Student: The target is the plasmid maintenance system killer protein. Its site combines a strand near the N-terminus with neighboring helices and a loop, and the binder is a nanobody.

Target: MQLKFVTNYLYLLFTDPYFQDKQIGIKATGAYRLIVNYLLSVHRISDLYQASFLNLSQCNDGSGHYSITVNSKCNLIIQIENEQIVLHRLDLQDHQK

Starting binder: EVQLVESGGGLVQPGRSLTLSCAASGFTVSSVRMGWYRQAPGKQRELVAAIIADVALYADSVKGRFTISRDNAKNSIYLQMNSLRPEDTALYYCARLDADEFIVSLVWGQGTQVTVSS

Computed backbone of the complex, before any changes:
């Protein structure tokens, strides 16, 4: 699938191996890159809905966007279009204080 | 016209080695991100290794066994696969990353089959 990155941050986090992010850390960066590589390899949108490891779920904000679990502290917010997946942002989750 | 042609696949016994080659035309391999993906029967296509400039990235399942490399004079990339296991059996694809103005996609070769069986 073709991917569109909404922000330069998401784009560099994937495309630049020297890009060092301090917000989400090394483990989340690795998981993000694996998810993006998977999304690139998807031929059909229906296969995306069947990939249970993504924990794909609809966001509760009325946007029509979806959430993918990156790790326990980080979700990737996407929009699914006819022939494109749009990567909007990473949301940081605070499960506990 | 952009073309990627994989070669070097075959049937090998566990513990042996193979070298896969990907010959590119219509672009220069040194200027773009290139990678190897694989797809086992009934499974989804997965990244094996990627290279951009002089940086290589590997899936955890192949680290220490596989090496991606580039030969700019031959406009080619390679995958050296050592200590092959039955679970490495798959169709292996060469891919080029197309990236322009925050839009990213892959251009695929036709694939070369690797079968690891005793």
């Amino acid at each position: 699938m073709q991917l569109k990155f909404v922000t330069n941050y998401l784009y560099l986090l994937f495309t630049d191996p020297y890009f060092q992010d301090k917000q989400i850390g090394i483990k989340a960066t690795g998981a993000y890159r694996l998810i993006v590589n998977y999304l690139l390899s998807v031929h059909r949108i229906s296969d995306l809905y069947q990939a249970s490891f993504l924990n794909l779920s609809q966001c509760n904000d009325g946007s029509g966007h979806y959430s993918i679990t990156v790790n326990s502290k980080c979700n990737l917010i996407i929009q699914i279009e006819n022939e494109q997946i749009v990567l909007h942002r990473l949301d940081l989750q605070d499960h506990q204080k | 016209e952009v073309q990627l042609v994989e070669s070097g696949g075959g049937l090998v016994q566990p513990g042996r080695s193979l070298t896969l080659s990907c010959a590119a035309s219509g672009f220069t391999v040194s200027s773009v991100r290139m990678g190897w993906y694989r797809q086992a029967p009934g499974k989804q296509r997965e990244l094996v290794a990627a290279i951009i400039a002089d940086v290589a990235l590997y899936a955890d399942s192949v680290k220490g066994r596989f090496t991606i490399s580039r030969d700019n004079a031959k406009n080619s990339i390679y995958l050296q696969m050592n200590s092959l296991r039955p679970e490495d059996t798959a169709l292996y694809y060469c891919a080029r990353l197309d990236a322009d103005e925050f839009i990213v996609s892959l251009v695929w070769g036709q694939g070369t089959q690797v079968t690891v069986s005793s």

How do they meet?

Tutor: Every structure and outcome here is computed, not measured. Numbering runs sequentially along each chain, without an antibody scheme. The binder's CDR3 pairs backbone to backbone with target Leu3 and Phe5, CDR2 covers target Pro17 and Tyr18, and the framework meets the target helix bearing Asn37 and Ser41.

Student: Binder Phe102 touches target Phe5, Asn8 and Tyr11; Val104 touches Phe5, Tyr11 and Leu40. With F102Y+V104A, would the complex be more or less stable?

Tutor: More stable, as predicted, and this becomes the working design. Tyr102 keeps the ring contacts and adds a hydrogen bond to target Asn8. Ala104 gives up side-chain packing but still pairs with target Leu3. The added hydroxyl may help, though neither substitution is tested alone.

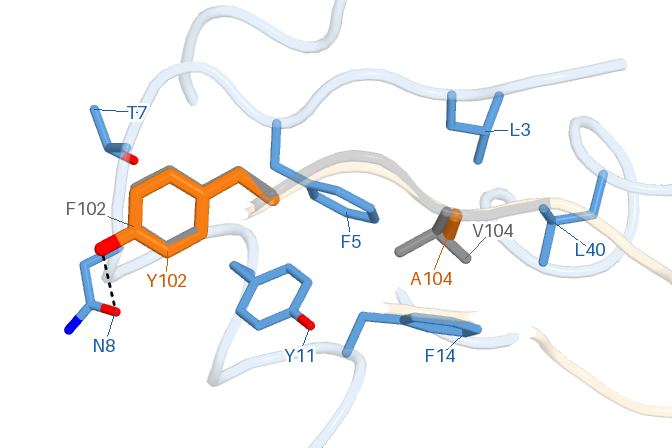
F102Y+V104A near target Leu3, Phe5, Asn8 and Tyr11, with old side chains gray, new ones orange and target residues blue. Only one of the repeated predictions is pictured each time, with dashes for its possible hydrogen bonds; the text counts only contacts that most of the models share.

Student: Tyr102 has those contacts, and Ser105 touches target Gln2. True or false: Y102V+S105E strengthens binding.

Tutor: False; predicted binding gets much weaker. Glu105 still meets Gln2, but Val102 keeps only its backbone pairing. Valine is probably too short to replace the ring.

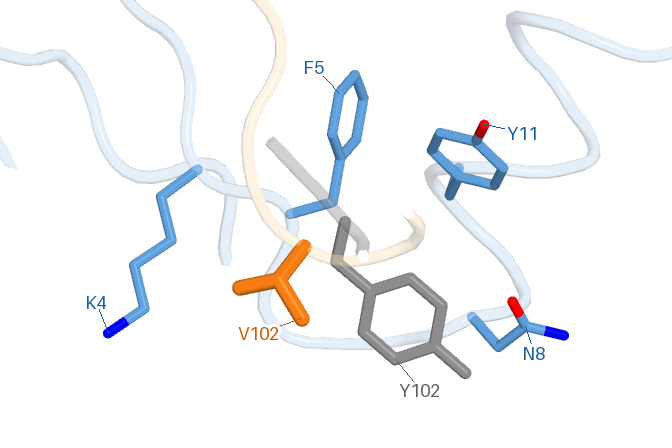
Y102V near target Phe5, Asn8 and Tyr11.

Student: Ile52, Ser105 and Leu106 rest against target Pro17, Gln2 and Leu40, respectively. Does I52E+S105N+L106Y sacrifice binding strength?

Tutor: Yes, predicted strength is sacrificed. Asn105 and Tyr106 keep those partners, and Tyr106 hydrogen-bonds to target Asn37. However, Glu52 only grazes Pro17, and framework bonds to target Ser41 and Asp47 disappear. A carboxylate may suit the nonpolar proline poorly.

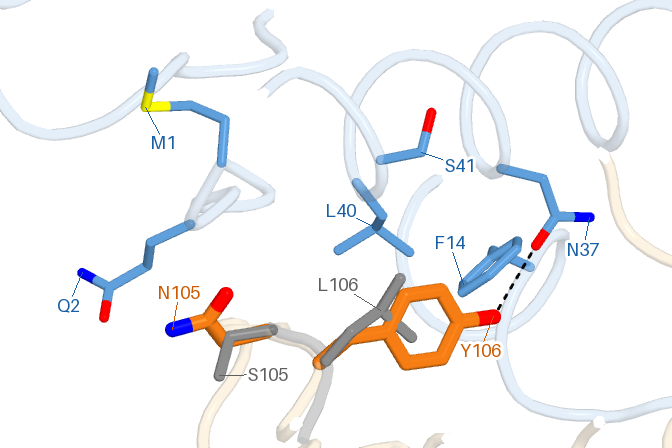
L106Y+S105N near target Gln2, Asn37 and Leu40.

Student: Ala99 and Tyr102 both contact target Tyr11, while Ile103 touches Gln2. Would A99F+Y102L+I103N impair recognition?

Tutor: Yes, modelled recognition is greatly impaired. Phe99 reaches target Tyr11, Phe14 and Thr15, but Leu102 loses target Asn8 and Asn103 makes little contact. The added packing apparently cannot offset those losses.

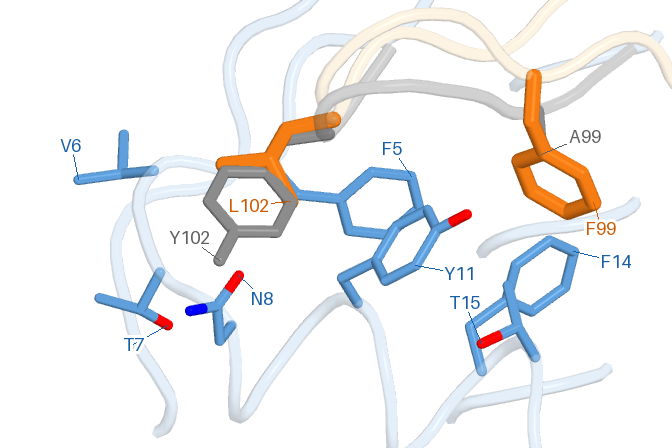
Y102L+A99F near target Asn8, Tyr11 and Phe14.

Student: Asp54 skims target Tyr18, Glu101 skims Tyr11, and Tyr102 bonds to Asn8. Would D54M+E101M+Y102M make the complex more or less stable?

Tutor: Far less stable, by prediction. No reliable arrangement emerges, so there are no contacts to interpret. Losing the Tyr102 ring is one plausible cause.

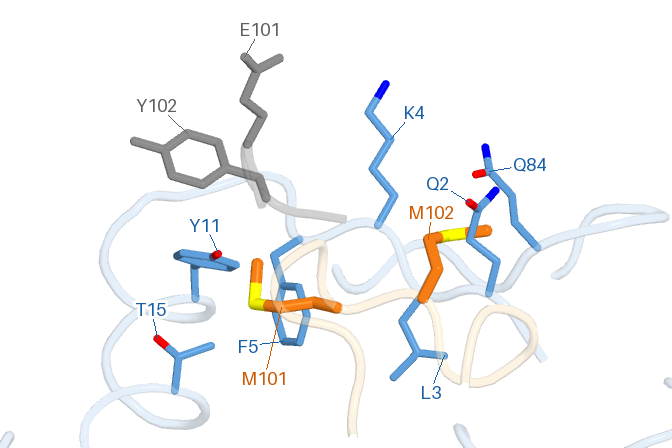
Y102M+E101M laid onto the working design's pose, near target Phe5 and Tyr11.

Student: Leu97 lies against target Phe14 and Leu40, Asp100's backbone bonds to Tyr11, and Asp54 skims Tyr18. True or false: D54L+L97K+D100Y strengthens binding.

Tutor: False; computed binding gets far weaker, and the binder cannot be placed with confidence. Lysine's charge in a hydrophobic patch could be costly, though the other substitutions may contribute.

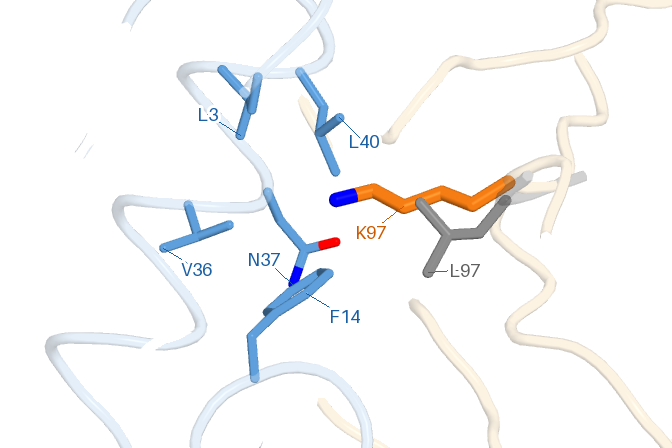
L97K laid onto the working design's pose, near target Phe14 and Leu40.

Student: Tyr102 and Ala104 pair with the target strand, and Ile103 touches its neighbor Gln2. Does Y102D+I103L+A104S sacrifice strength?

Tutor: Yes, a great deal of predicted strength, and the binding geometry is uncertain. Small, charged aspartate seems a poor replacement for a ring lying against target Phe5 and Tyr11.

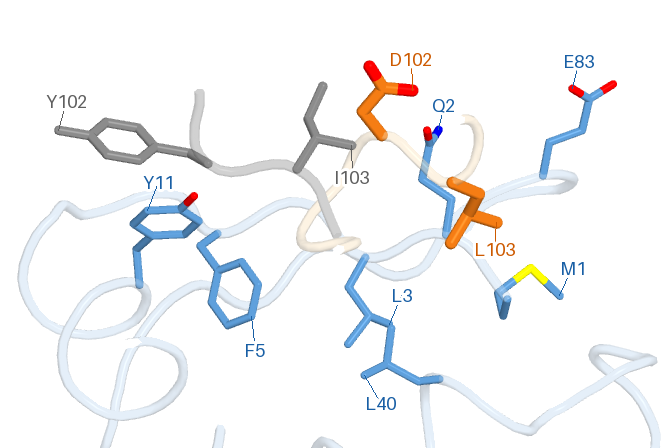
Y102D+I103L laid onto the working design's pose, near target Gln2, Phe5 and Tyr11.

Student: Tyr58 grazes target Leu34, Leu97 touches Phe14 and Leu40, and Ala99 contacts Tyr11. Y58W+L97I+A99V would impair recognition: true?

Tutor: Not true; predicted recognition stays about steady, and the substitutions are not kept. Trp58 remains peripheral, Ile97 keeps only Phe14, and Val99 shifts to target Phe14 and Thr15. These hydrophobic exchanges may roughly cancel.

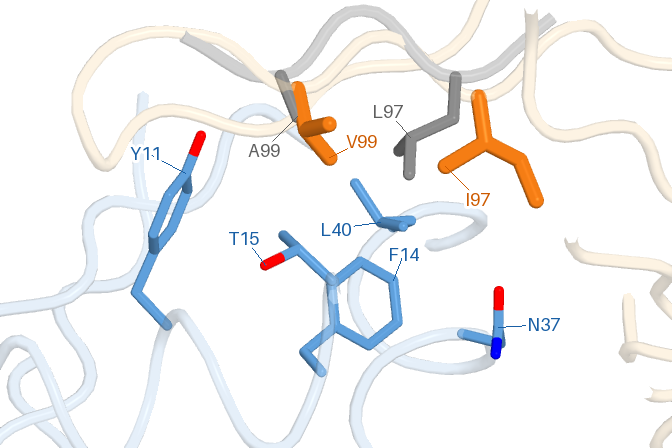
A99V+L97I near target Phe14, Thr15 and Leu40.

Student: Ile52 touches target Pro17, Leu57 touches target Arg33 and Leu34, and Ser105 meets Gln2. With I52F+L57T+S105L, is the complex more or less stable?

Tutor: Much less stable in the prediction, with no dependable pose to explain why. Crowding at binder position 52 or lost packing at 57 are possibilities.

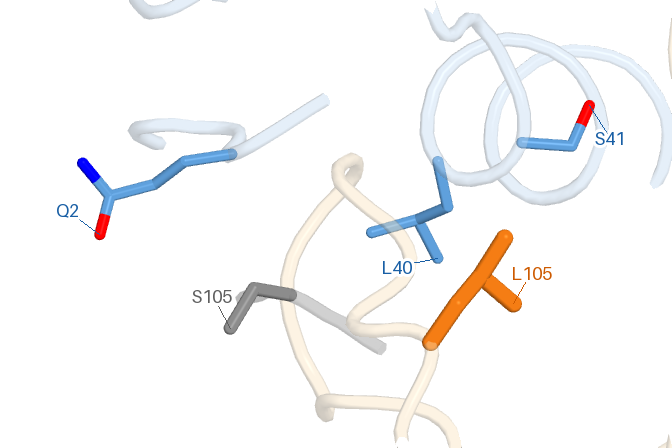
S105L laid onto the working design's pose, near target Gln2, Leu40 and Ser41.

Student: Asp54 hardly reaches target Tyr18, and Ala104 only pairs with Leu3. True or false: D54S+A104V strengthens binding.

Tutor: False; predicted binding gets weaker. Yet Ser54 hydrogen-bonds to Tyr18, and Val104 regains target Phe5, Tyr11 and Leu40. Binder Asp100 does lose its backbone bond to Tyr11, so extra bulk at 104 may shift the loop. More contacts need not mean a better design.

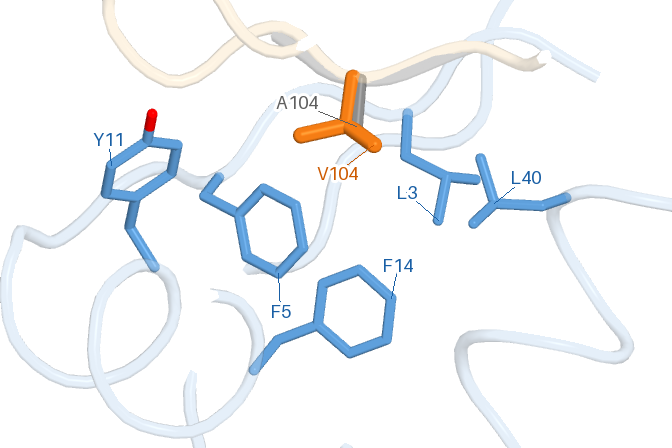
A104V near target Leu3, Phe5, Tyr11 and Leu40.

Student: Binder Arg33 bonds to target Thr15's backbone, Ile52 touches Pro17, and Ser105 touches Gln2. Does R33Y+I52H+S105R sacrifice strength?

Tutor: No, predicted strength improves, and this becomes the working design. Tyr33 lies against target Phe14 and hydrogen-bonds to Asn37. His52 takes over the Thr15 bond while keeping Pro17, and Arg105 stays on Gln2. Rings that both pack and hydrogen-bond may suit this mixed surface, though the credit cannot be divided.

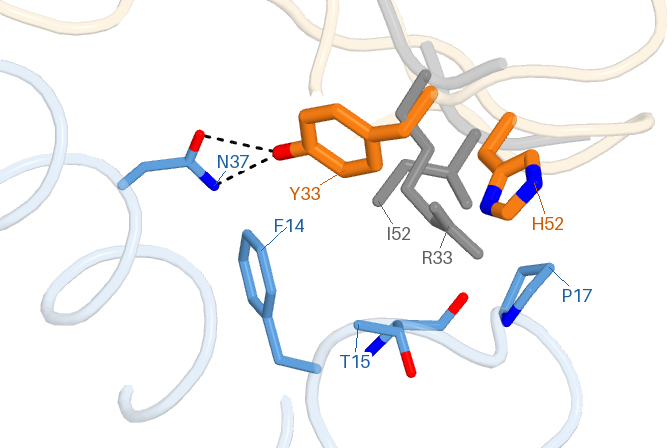
R33Y+I52H near target Phe14, Thr15, Pro17 and Asn37.

Student: Val55 covers target Pro17 and Tyr18, Ile103 touches Gln2, and Ala59 has no steady partner. Would V55I+A59L+I103W impair recognition?

Tutor: Yes, predicted recognition is severely impaired. Ile55 loses Tyr18, Leu59 stays unengaged, and Trp103 spreads over target Gln2, Lys4 and Gln84. Binder Asp100 again loses its Tyr11 bond, so the added bulk may distort the fit.

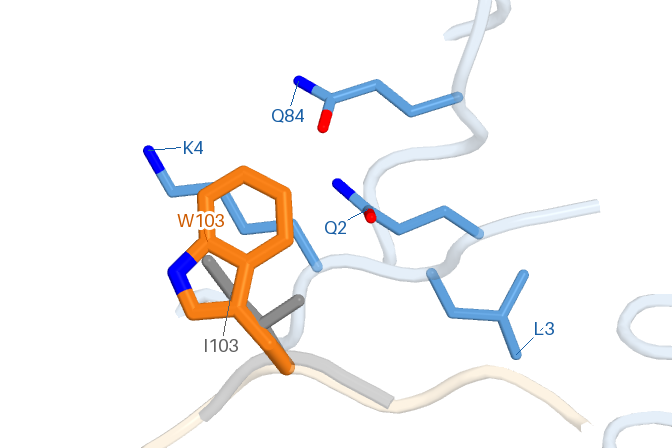
I103W near target Gln2, Lys4 and Gln84.

Student: Ala53 touches target Tyr18, and Glu101 grazes Tyr11. Would A53R+E101D make the complex more or less stable?

Tutor: About equally stable, as modelled, so the working design stands. Arg53 adds contact with target Pro17, while Asp101 remains marginal. Both positions seem to have some latitude.

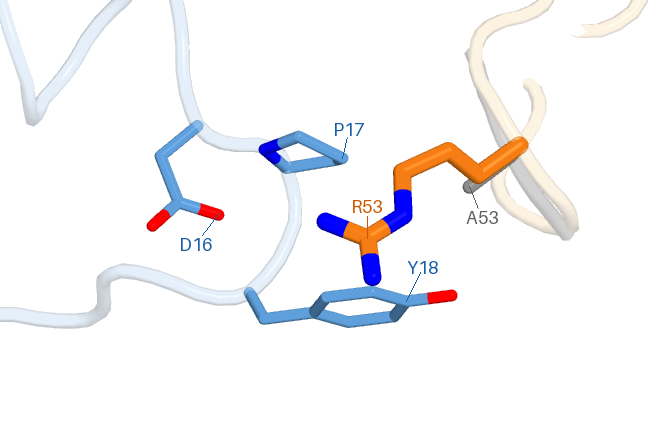
A53R near target Asp16, Pro17 and Tyr18.

Student: Tyr33 meets target Phe14 and Asn37, Leu57 meets target Arg33 and Leu34, and Tyr102 meets Phe5, Asn8 and Tyr11. True or false: Y33R+L57Y+Y102W strengthens binding.

Tutor: False; predicted binding gets weaker. Trp102 keeps tyrosine's contacts and adds target Val6 and Thr7, and Tyr57 hydrogen-bonds to target Arg33. But the binder's Arg33, now bonded to Phe14's backbone, sits near that target arginine, and His52 loses its Thr15 bond. Charge repulsion may outweigh the gains.

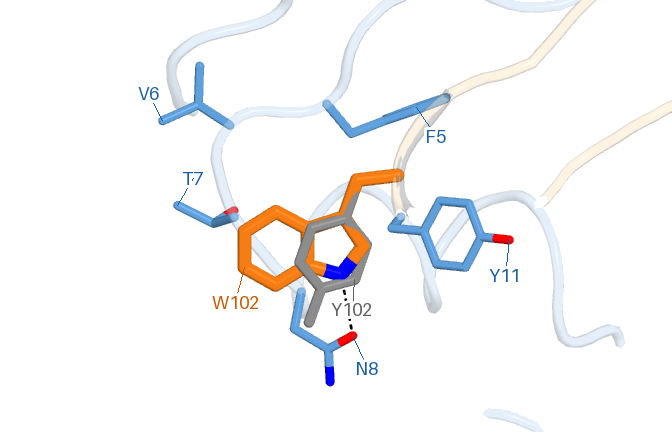
Y102W near target Phe5, Val6, Thr7, Asn8 and Tyr11.

Student: Tyr33 has those same partners, Asp100's backbone bonds to target Tyr11, and Ile103 touches Gln2. Does Y33S+D100W+I103L sacrifice strength?

Tutor: No, computed strength is roughly preserved, though nothing is carried forward. Trp100 keeps the bond, which needs no particular side chain, and Leu103 moves to target Lys4. Ser33 loses steady contact, and the contacts do not explain why the design tolerates that.

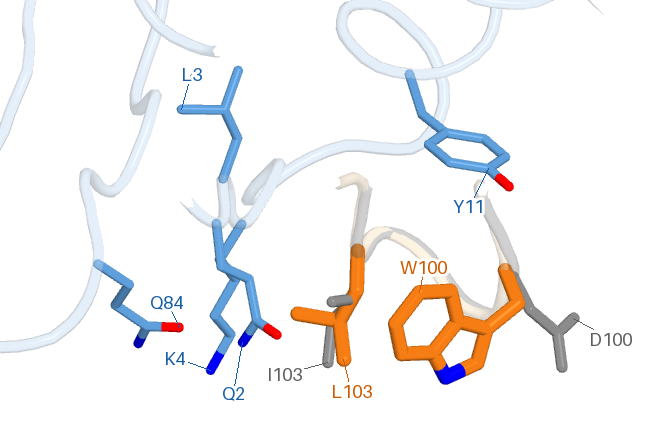
I103L+D100W near target Gln2, Lys4 and Tyr11.

Student: Leu97 touches target Phe14 and Leu40, Tyr102 bonds to Asn8, and Ala104 pairs with Leu3. L97I+Y102F+A104R would impair recognition: true?

Tutor: True, predicted recognition is greatly impaired, with no trustworthy pose. Ile97 and Phe102 were each accommodated earlier, so suspicion falls on Arg104, a long, charged residue facing a hydrophobic patch.

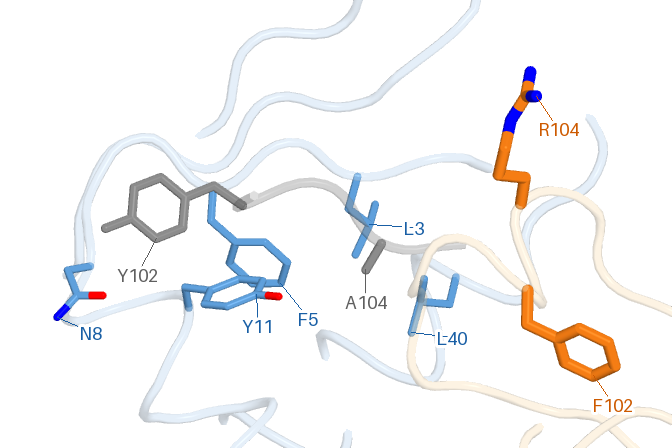
Y102F+A104R laid onto the working design's pose, near target Phe5, Tyr11 and Leu40.

Student: Tyr33 meets target Phe14 and Asn37, Ala53 meets Tyr18, and Leu57 meets target Arg33 and Leu34. With Y33Q+A53W+L57V, is the complex more or less stable?

Tutor: About equally stable, by prediction, leaving the working design unchanged. Gln33 keeps only the Asn37 bond and Val57 disengages, while Trp53 covers target Pro17 and Tyr18, perhaps compensating.

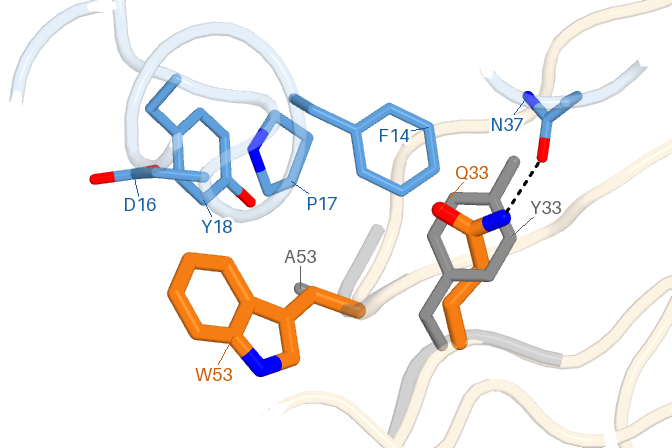
A53W+Y33Q near target Phe14, Pro17, Tyr18 and Asn37.

Student: Tyr102 lies against target Phe5, Asn8 and Tyr11, and Ala104 pairs with Leu3. True or false: Y102V+A104M strengthens binding.

Tutor: False; modelled binding gets much weaker. Met104 reaches target Phe5, Tyr11, Phe14 and Leu40, but Val102 loses Asn8 and Tyr11, and binder Asp100 loses its backbone bond. Nearby bulk apparently cannot replace the ring.

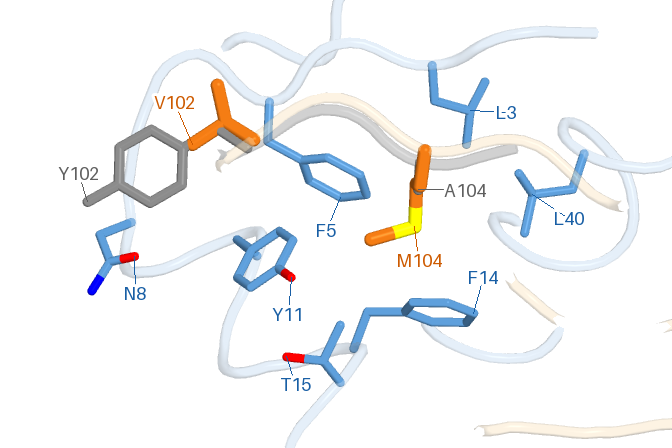
A104M+Y102V near target Phe5, Tyr11, Phe14 and Leu40.

Student: Tyr102 and Ala104 start from those same contacts, and binder Thr28 has no steady one. Does T28P+Y102G+A104V sacrifice strength?

Tutor: Yes, predicted strength falls. Gly102 keeps only backbone pairing. Val104 touches target Phe5, Tyr11 and Leu40, while binder Leu97 loses Leu40 and Asp100 loses its Tyr11 bond. The missing ring probably matters, though the contacts do not explain why this round costs less than those with Val102.

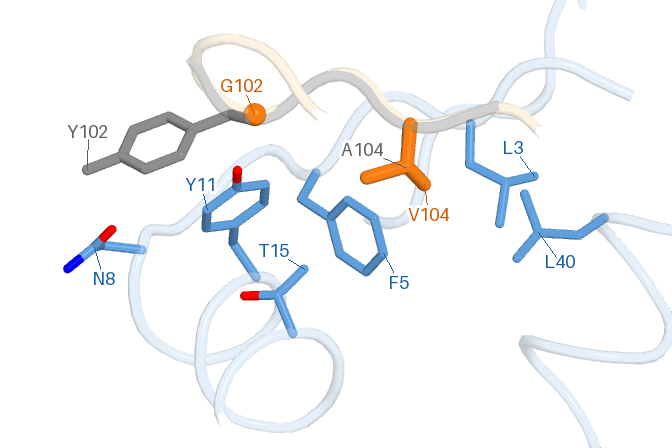
A104V+Y102G near target Phe5, Asn8, Tyr11 and Leu40.

Student: Which design is best overall?

Tutor: The one carrying R33Y+I52H+F102Y+V104A+S105R. Its predicted binding is far better than the starting binder's, and its interface is modelled with confidence.

Final binder: EVQLVESGGGLVQPGRSLTLSCAASGFTVSSVYMGWYRQAPGKQRELVAAIHADVALYADSVKGRFTISRDNAKNSIYLQMNSLRPEDTALYYCARLDADEYIARLVWGQGTQVTVSS

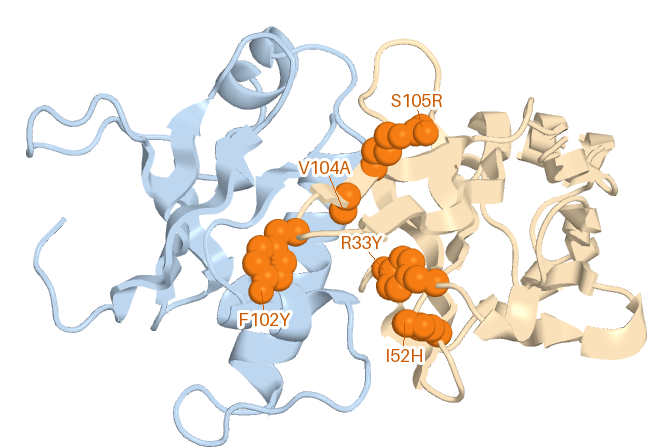
The whole final complex, with the target pale blue, the binder pale orange and side chains that differ from the start as orange spheres.

Student: What does this target want from a binder?

Tutor: The predictions favor a CDR3 paired with the backbone of target Leu3 and Phe5. They favor tyrosine at 102, covering target Phe5 and Tyr11 and bonding to Asn8, a small alanine at 104, and a hydrophobic residue at 97 against target Phe14. Binder Tyr33 and His52 combine packing with hydrogen bonds, Val55 covers target Pro17 and Tyr18, and the framework holds target Asn37 and Ser41. Binder positions 33, 53 and 100 tolerate some variety.

The predictions disfavor designs with a nonaromatic residue at 102, bulk at 104, charge at 97, glutamate at 52, or an arginine close to target Arg33. Because the substitutions always come in groups, each of these preferences remains an inference.